Shaping a nanobody against a SPOR domain-containing protein

The site on this target, a SPOR domain-containing protein from Candidatus Schekmanbacteria, poses a mixed chemical problem. Its strands and loops set aromatic and aliphatic side chains among acidic and basic ones. A binder has to cover the greasy surfaces while leaving charges and backbone groups with either water or a suitable partner.

Target sequence: MKNSYYTVKVAIFTISKFADSQYESLKKKGYDVYIETVGGFGRKKSYTVGVGEFKSKVEAEKIAETIRTMERLKAEVIDIRF

Starting nanobody (VHH) sequence: QVQLVESGGGLVQAGGSLRLSCAASGISSNLAISGWYRQAPGKERELVAGIFKRGGSAYYADSVKGRFTISRDNAKNTVYLQMNSLKPEDTAVYYCAARKGLIDPNPYWGQGTQVTVSS

Predicted complex (target, then binder):
């Protein structure tokens, strides 16, 4: 059960335009950035900006620290479990 | 809303093979994670295999490594579990599960398909 993967959560927005702006900024700087949408169908949507998909927690933490210091953004390593 | 429909279960003798399918429908489906769980009578549901859409990496429980293969057909929105060298211990209801996101933990579940492996 312990083949966990990791990603880095950077931000959650309620307005898609703001998530798109952060996505584009990070992508331009070479980050493996993505947006995932949560909610809909009568619930308020939110837009989560995340970075990467890592097999190593150490690698994910290194990227998270880079984002915190170089981009001055929050970054949280998330376990991806099935 | 995403709907998951499993197929391919049945009765098979030990050493045999089965292929399970999980077709996703209901929404234009960009499912970030898909997987197979199983539950035998009196036991907790356990993860058997999973696959990521981004990069296509697969996970397998130790008990099935080398015998089971998960794969994905993105054009058909279908995930497969090829089960070879089946053992009586593999007898269970097999459930397809999927999530739209890597971070959002809320899965969609299928209704299950019975796999029975006789000795």
């Amino acid at each position: 059960m312990k083949n966990s993967y990791y990603t880095v959560k950077v931000a959650i927005f309620t307005i898609s335009k703001f998530a798109d702006s952060q996505y584009e900024s990070l992508k331009k700087k070479g980050y493996d950035v993505y947006i995932e949408t949560v909610g809909g169908f009568g619930r308020k949507k939110s837009y989560t900006v995340g970075v990467g998909e890592f097999k190593s927690k150490v690698e994910a933490e290194k990227i998270a620290e880079t984002i915190r210091t170089m981009e001055r953004l929050k970054a949280e390593v998330i376990d991806i479990r099935f | 809303q995403v709907q998951l429909v499993e197929s391919g279960g049945g009765l098979v003798q030990a050493g045999g093979s089965l292929r399970l399918s999980c077709a996703a429908s209901g929404i234009s489906s960009n499912l970030a994670i898909s997987g197979w769980y199983r539950q035998a009578p009196g036991k907790e549901r356990e993860l058997v295999a999973g696959i990521f859409k981004r990069g296509g990496s697969a996970y397998y429980a130790d008990s099935v490594k080398g015998r089971f293969t998960i794969s994905r057909d993105n054009a058909k929105n279908t995930v497969y579990l090829q089960m070879n060298s089946l053992k009586p211990e593999d007898t269970a209801v097999y459930y397809c599960a999927a999530r739209k996101g890597l971070i959002d933990p809320n899965p969609y579940w299928g209704q299950g398909t019975q796999v029975t492996v006789s000795s």

Residues are numbered sequentially along each chain, not by an antibody scheme. Every structure and binding change described here is a computed prediction, and none has been measured.

At the start, the nanobody's Ile33, Tyr37, Leu47 and Phe52 gather around the target's last residue, Phe82. CDR3 residues 102 to 104 use their backbone to hydrogen bond with target Glu36. Each step makes a substitution in the best design so far, called the reference.

1. In which direction, if any, does R54K move binding to the target?

Prediction: In neither direction. Arg54 in CDR2 forms a salt bridge with target Asp32 and rests against target Tyr34. Lysine keeps the bridge but leans on target Glu53, while binder Ile103 picks up contact with Tyr34. The contacts seem to be redistributed without net gain, and the starting design remains the reference.

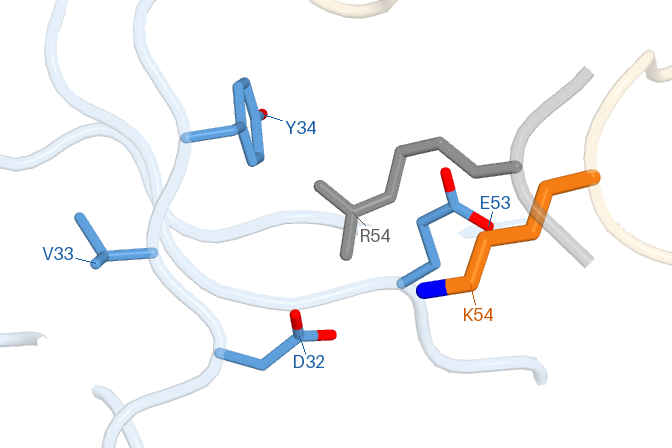
R54K is shown with the old side chain in gray, the new one in orange, and target Asp32, Tyr34 and Glu53 in blue. Dashes in these pictures mark polar contacts in a single prediction; the text counts only contacts that most of the models share.

2. Which binds more strongly, the I51L variant or the reference?

Prediction: Neither; they look equivalent. Ile51 in CDR2 only grazes target Phe82, and leucine does the same. Moving a branch point on a side chain so little involved probably changes nothing that the target can feel. Isoleucine stays.

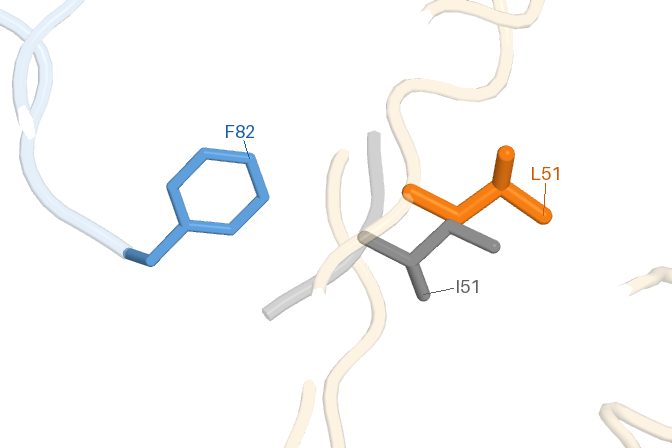
I51L is shown with target Phe82.

3. How should the G101E variant rank against the reference?

Prediction: Below it. Gly101 in CDR3 lightly brushes target Glu36. The variant cannot be placed reliably on the target, so there are no new contacts to interpret. An acid near Glu36 may be repelled, or the loop may need the backbone freedom of glycine, which is retained.

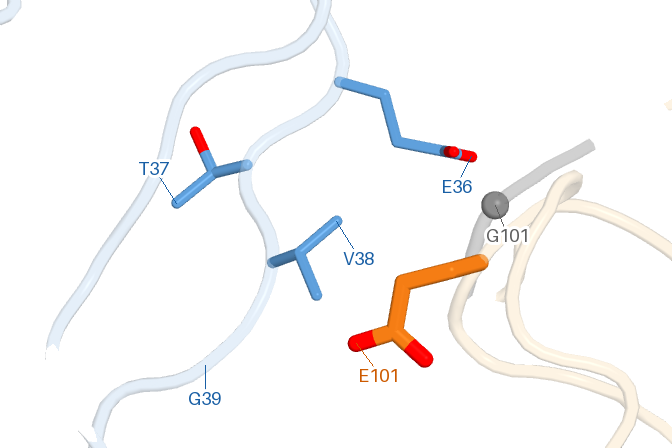
G101E is shown with target Glu36, Thr37, Val38 and Gly39.

4. Does Y59W shift binding up or down?

Prediction: It gives no clear shift. Tyr59 in CDR2 lies against target Asn3, and tryptophan takes over that contact. The larger ring finds no additional partner, which may be why its extra surface earns nothing. Tyrosine is kept.

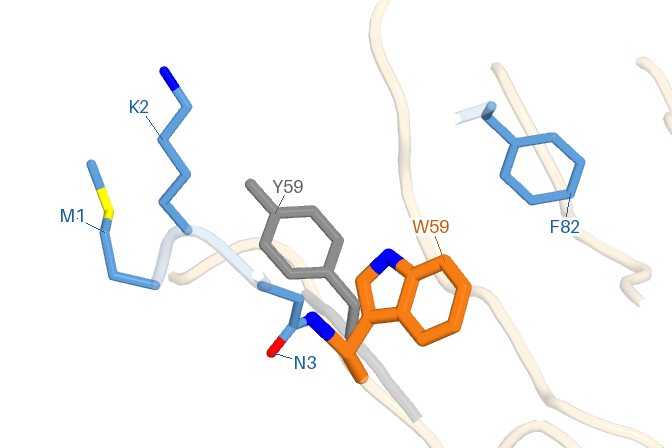
Y59W is shown with target Met1, Lys2, Asn3 and Phe82.

5. Set L102K against the reference: which is the stronger binder?

Prediction: They appear evenly matched. Leu102 in CDR3 sits against target Tyr34 and Ile80, with its backbone bonded to target Glu36. Lysine preserves all of this and adds packing and a salt bridge with target Glu53. Binder Arg99 also settles against target Arg81 and Phe82, but binder Asp104 loses its backbone hydrogen bond to Glu36. The gains and the loss may cancel, and leucine stays.

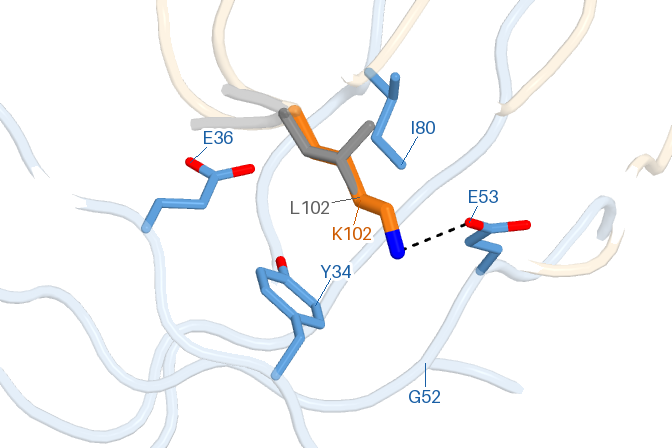
L102K is shown with target Tyr34, Glu36, Glu53 and Ile80.

6. Where does S57N stand relative to the reference?

Prediction: Level with it. Ser57 in CDR2 has no lasting contact with the target, and asparagine only just reaches target Tyr5. Such a glancing touch is presumably too little to matter, and the substitution is not carried forward.

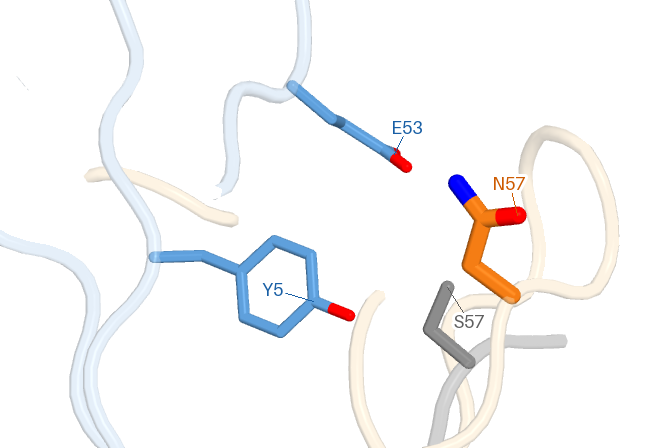
S57N is shown with target Tyr5 and Glu53.

7. Which way does binding go with L102N?

Prediction: It holds steady. Like leucine, asparagine lies against target Tyr34 and Ile80 and keeps the backbone bond to Glu36. It adds a hydrogen bond to target Glu53, and binder Arg99 gains contact with target Arg81. The new bond may only repay the cost of taking an amide out of water. The reference is unchanged.

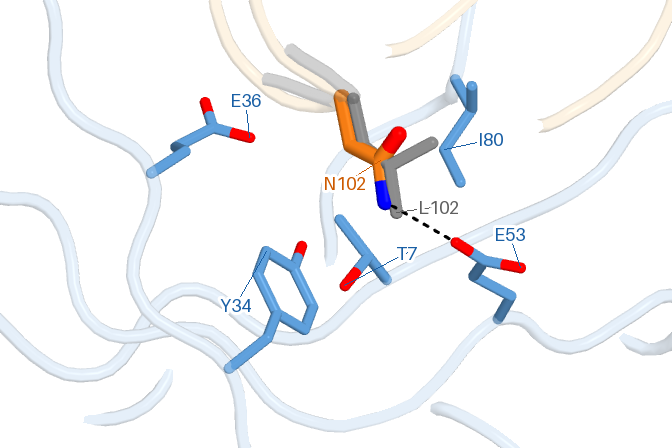
L102N is shown with target Thr7, Tyr34, Glu36, Glu53 and Ile80.

8. Does R54S or the reference hold the target more tightly?

Prediction: Neither has the edge. Serine gives up arginine's salt bridge to target Asp32 and its contact with target Tyr34. In exchange, it hydrogen bonds to target Glu53, and binder Ile103 meets Tyr34. The Asp32 bridge therefore seems replaceable, although Arg54 stays in the design.

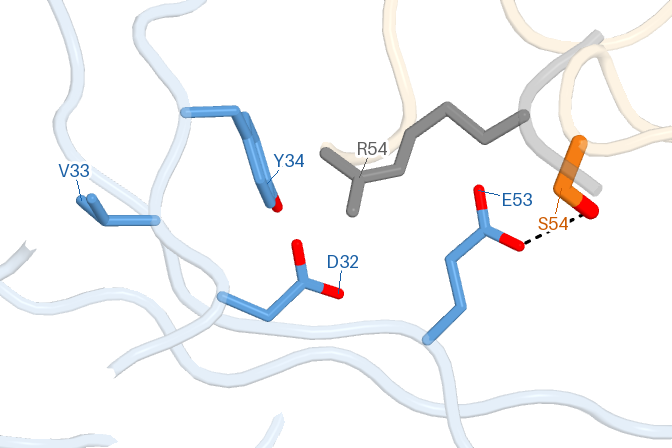
R54S is shown with target Asp32, Tyr34 and Glu53.

9. How does L102E rank beside the reference?

Prediction: Lower. Leucine has a defined seat on target Tyr34 and Ile80, whereas the glutamate variant yields no trustworthy bound arrangement. Since lysine and asparagine are tolerated here, polarity alone is an unlikely cause. A negative charge near target Glu36 and Glu53 is the more plausible one. The substitution is dropped.

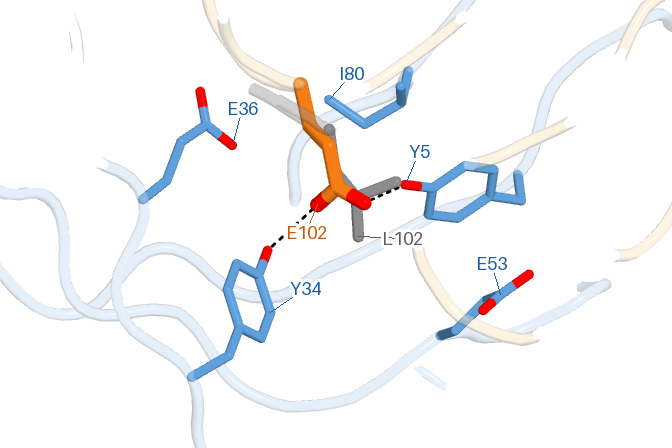
L102E is shown with target Tyr34, Glu36, Glu53 and Ile80.

10. Does binding rise or fall with A58D?

Prediction: It stays about the same. At this CDR2 position, alanine and aspartate alike merely skim target Tyr5. Elsewhere, binder Ile103 gains contact with target Tyr34 while binder Phe52 parts from target Ile80, apparently an even trade. Aspartate is not adopted.

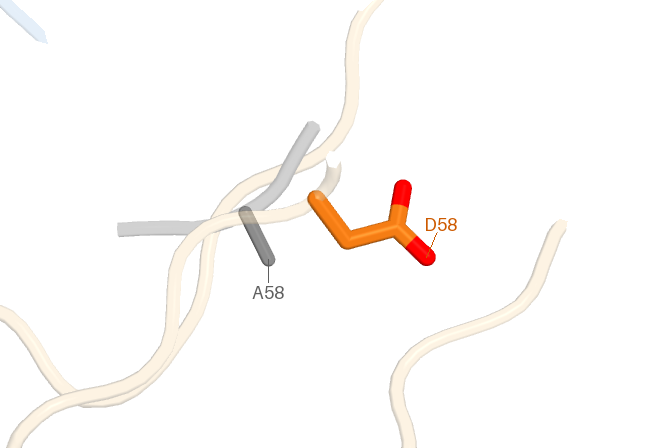
A58D is shown with no target residue near enough to draw.

11. Which is stronger on the target, D104N or the reference?

Prediction: The two look alike. Asp104 in CDR3 bonds to target Glu36 through its backbone, and so does asparagine. A main-chain interaction can survive a change of side chain, which probably explains why removing this charge matters so little. Aspartate remains.

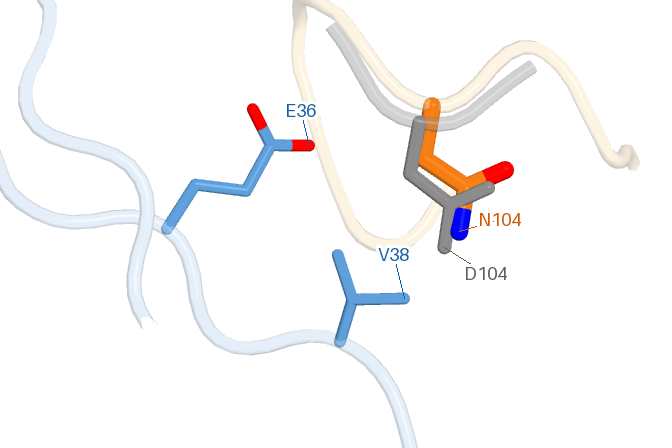
D104N is shown with target Glu36 and Val38.

12. Where should G50A be placed against the reference?

Prediction: Above it. Gly50 in CDR2 hardly reaches target Phe82, but alanine's methyl group presses against it. Binder Arg99 also gains contact with Phe82, while binder Phe52 loses it. The methyl plausibly fills a small gap beside the ring, and may steady the backbone as well. The G50A design becomes the reference.

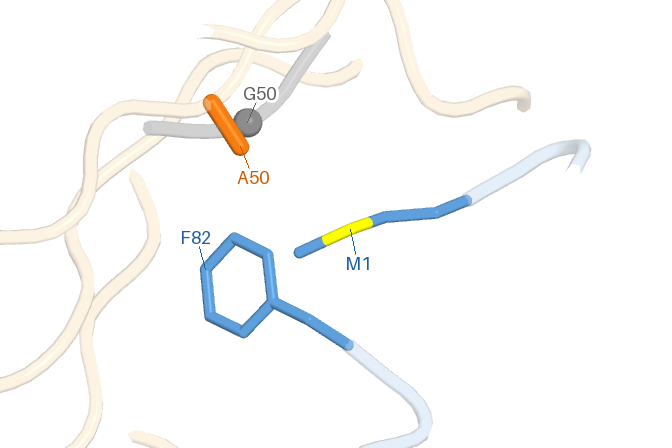
G50A is shown with target Met1 and Phe82.

13. In which direction, if any, does I33V take binding?

Prediction: Downward; binding deteriorates. Ile33 in CDR1 lies against target Phe82. Valine still does, and the backbone of binder Gly55 gains a hydrogen bond to target Glu53, so the contacts alone do not explain the decline. Being a carbon shorter, valine may fit the ring less snugly. Isoleucine is retained.

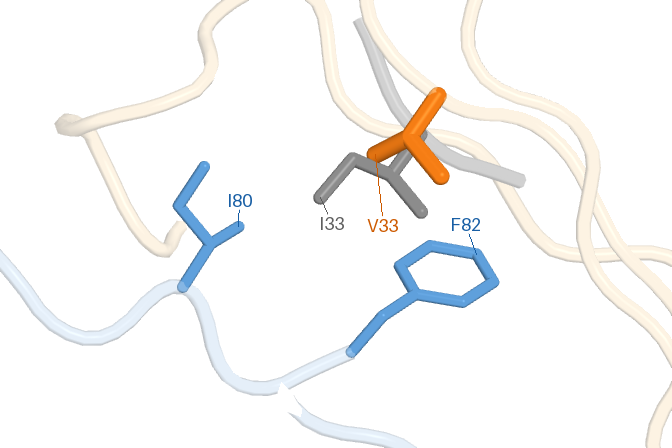
I33V is shown with target Ile80 and Phe82.

14. Between R99K and the reference, which binds more strongly?

Prediction: Neither stands out. Arg99 in CDR3 hydrogen bonds to the backbone of target Arg81 and flanks target Phe82, and lysine does both jobs. Binder Ala97 gains contact with Phe82 as binder Ile103 loses its packing against target Glu36. Either long, basic side chain seems to serve, and arginine stays.

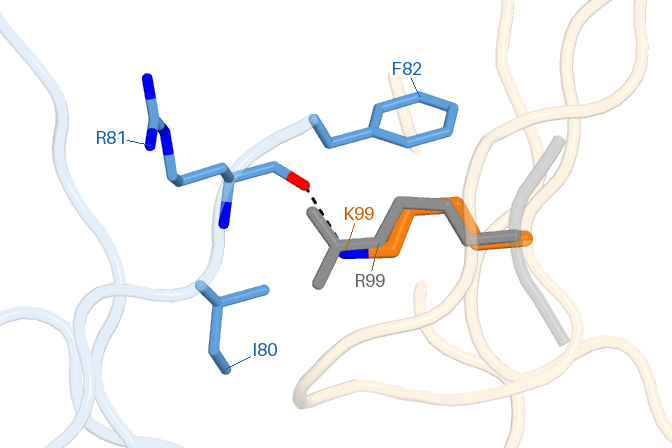
R99K is shown with target Ile80, Arg81 and Phe82.

15. How should A50V be ranked against the reference?

Prediction: On the same level. Valine keeps alanine's contact with target Phe82 and also reaches target Tyr5. Binder Tyr59 meets Tyr5 too, and binder Arg54 gains a salt bridge to target Glu53. However, binder Phe52, Ile103 and Asp104 lose packing against target Ile80, Glu36 and Val38, respectively. The added bulk seems to rearrange the interface without improving it, so alanine is kept.

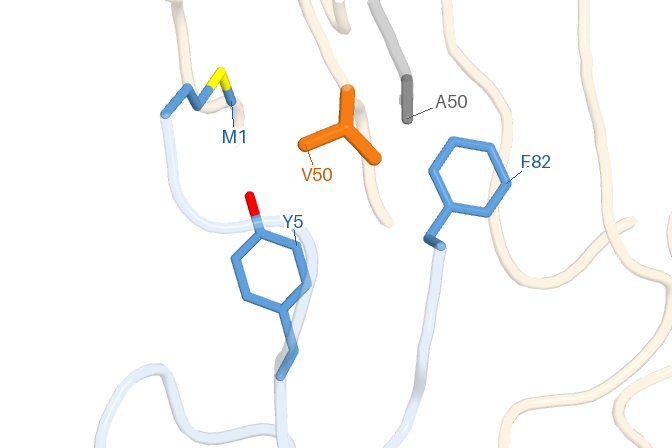
A50V is shown with target Met1, Tyr5 and Phe82.

16. Does A58T move binding up or down?

Prediction: Upward; binding improves. Threonine, like alanine, makes only marginal contact with target Tyr5, so the interface offers no explanation. Its branched side chain might favor the local shape of CDR2 in a way that alanine and aspartate do not, but that is conjecture. A58T joins G50A in the reference.

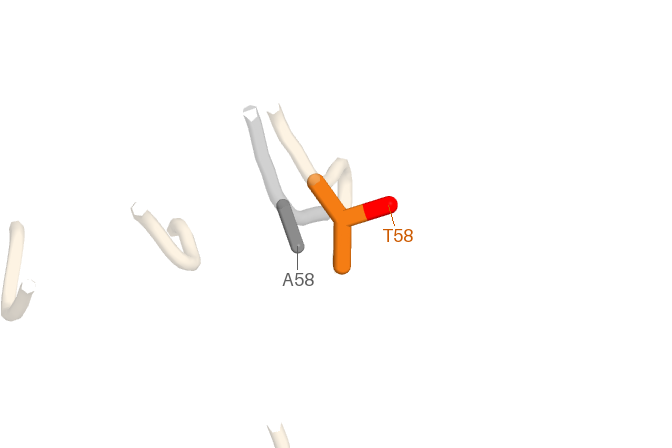
A58T is shown without target residues, as none lies close enough.

17. Set G55S against the reference: which binds more tightly?

Prediction: The variant appears stronger. Gly55 in CDR2 has no persistent partner on the target, whereas serine hydrogen bonds to target Glu53. A hydroxyl is a good donor for a carboxylate, and the bond seems to outweigh the packing lost between binder Phe52 and target Ile80 and between binder Ile103 and target Glu36. G55S is carried forward with G50A and A58T.

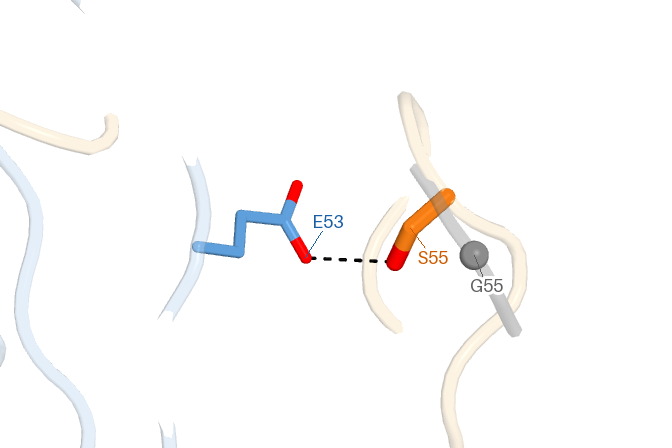
G55S is shown with target Glu53.

18. Where does L102R rank relative to the reference?

Prediction: Far below it. Leu102 now touches target Tyr34, Glu53 and Ile80 and bonds through its backbone to Glu36. Arginine keeps these contacts and forms a salt bridge with Glu53, while binder Phe52 and Ser57 gain contact with target Ile80 and Tyr5, respectively. Binder Arg54, however, loses its contact with Tyr34 and the bridge it makes to Glu53 in the reference. The bulky new cation may displace its neighbor. Lysine is tolerated in step 5, but it is smaller and enters a design in which Arg54 has no bridge to Glu53 to lose. Leucine stays.

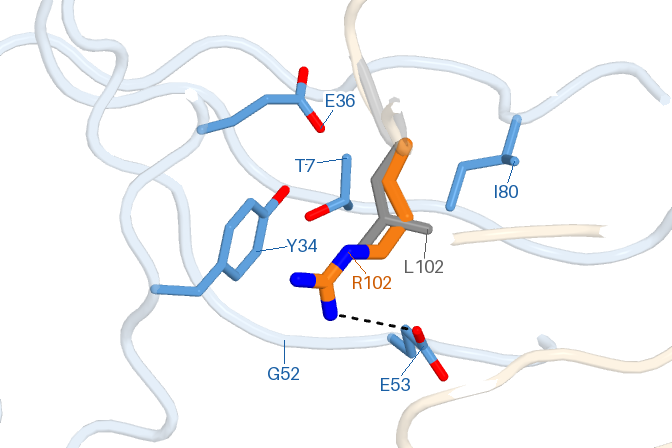
L102R is shown with target Tyr34, Glu36, Glu53 and Ile80.

19. Which way, if at all, does A50W change binding?

Prediction: Binding weakens. Tryptophan contacts target Phe82 as alanine does, and binder Phe52 and Ser57 gain contact with target Ile80 and Tyr5, respectively. No lost contact accounts for the result. Given that alanine and valine both suit this position, the large indole probably crowds the space around Phe82. Alanine is retained.

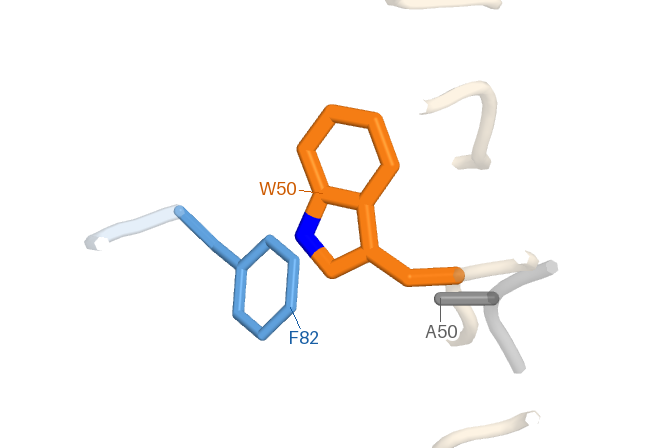
A50W is shown with target Phe82.

The best design overall is G50A/G55S/A58T. It is predicted to bind far better than the starting nanobody, and its interface is modelled with confidence.

Final sequence: QVQLVESGGGLVQAGGSLRLSCAASGISSNLAISGWYRQAPGKERELVAAIFKRSGSTYYADSVKGRFTISRDNAKNTVYLQMNSLKPEDTAVYYCAARKGLIDPNPYWGQGTQVTVSS

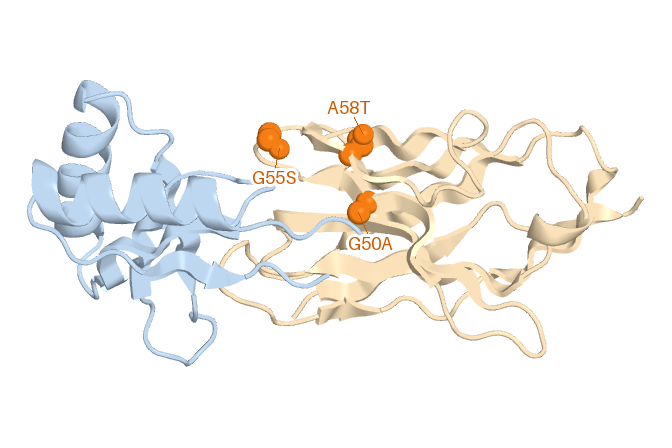
The whole final complex is shown with the target in pale blue, the binder in pale orange and the G50A/G55S/A58T side chains as orange spheres.

What does this target want from a binder? The predictions favor a closely fitted pocket for target Phe82, lined by binder Ile33, Tyr37, Leu47, Ala50, Ala97 and Arg99, with Tyr37 and Arg99 also bonding to the target's backbone. They prefer isoleucine to valine at 33, a small hydrophobic side chain at 50, and accept either arginine or lysine at 99.

Along the target's acidic side, they favor a CDR3 backbone bonded to Glu36, with binder residue 102 covering target Tyr34 and Ile80. Nothing tried there surpasses leucine. In CDR2, they favor a small hydrogen bond donor at 55 for target Glu53 and, for unclear reasons, threonine at 58.

The predictions argue against glutamate at binder positions 101 and 102, glycine or tryptophan at 50, and arginine at 102 when Arg54 already pairs with target Glu53. An added salt bridge is not in itself enough to improve predicted binding here.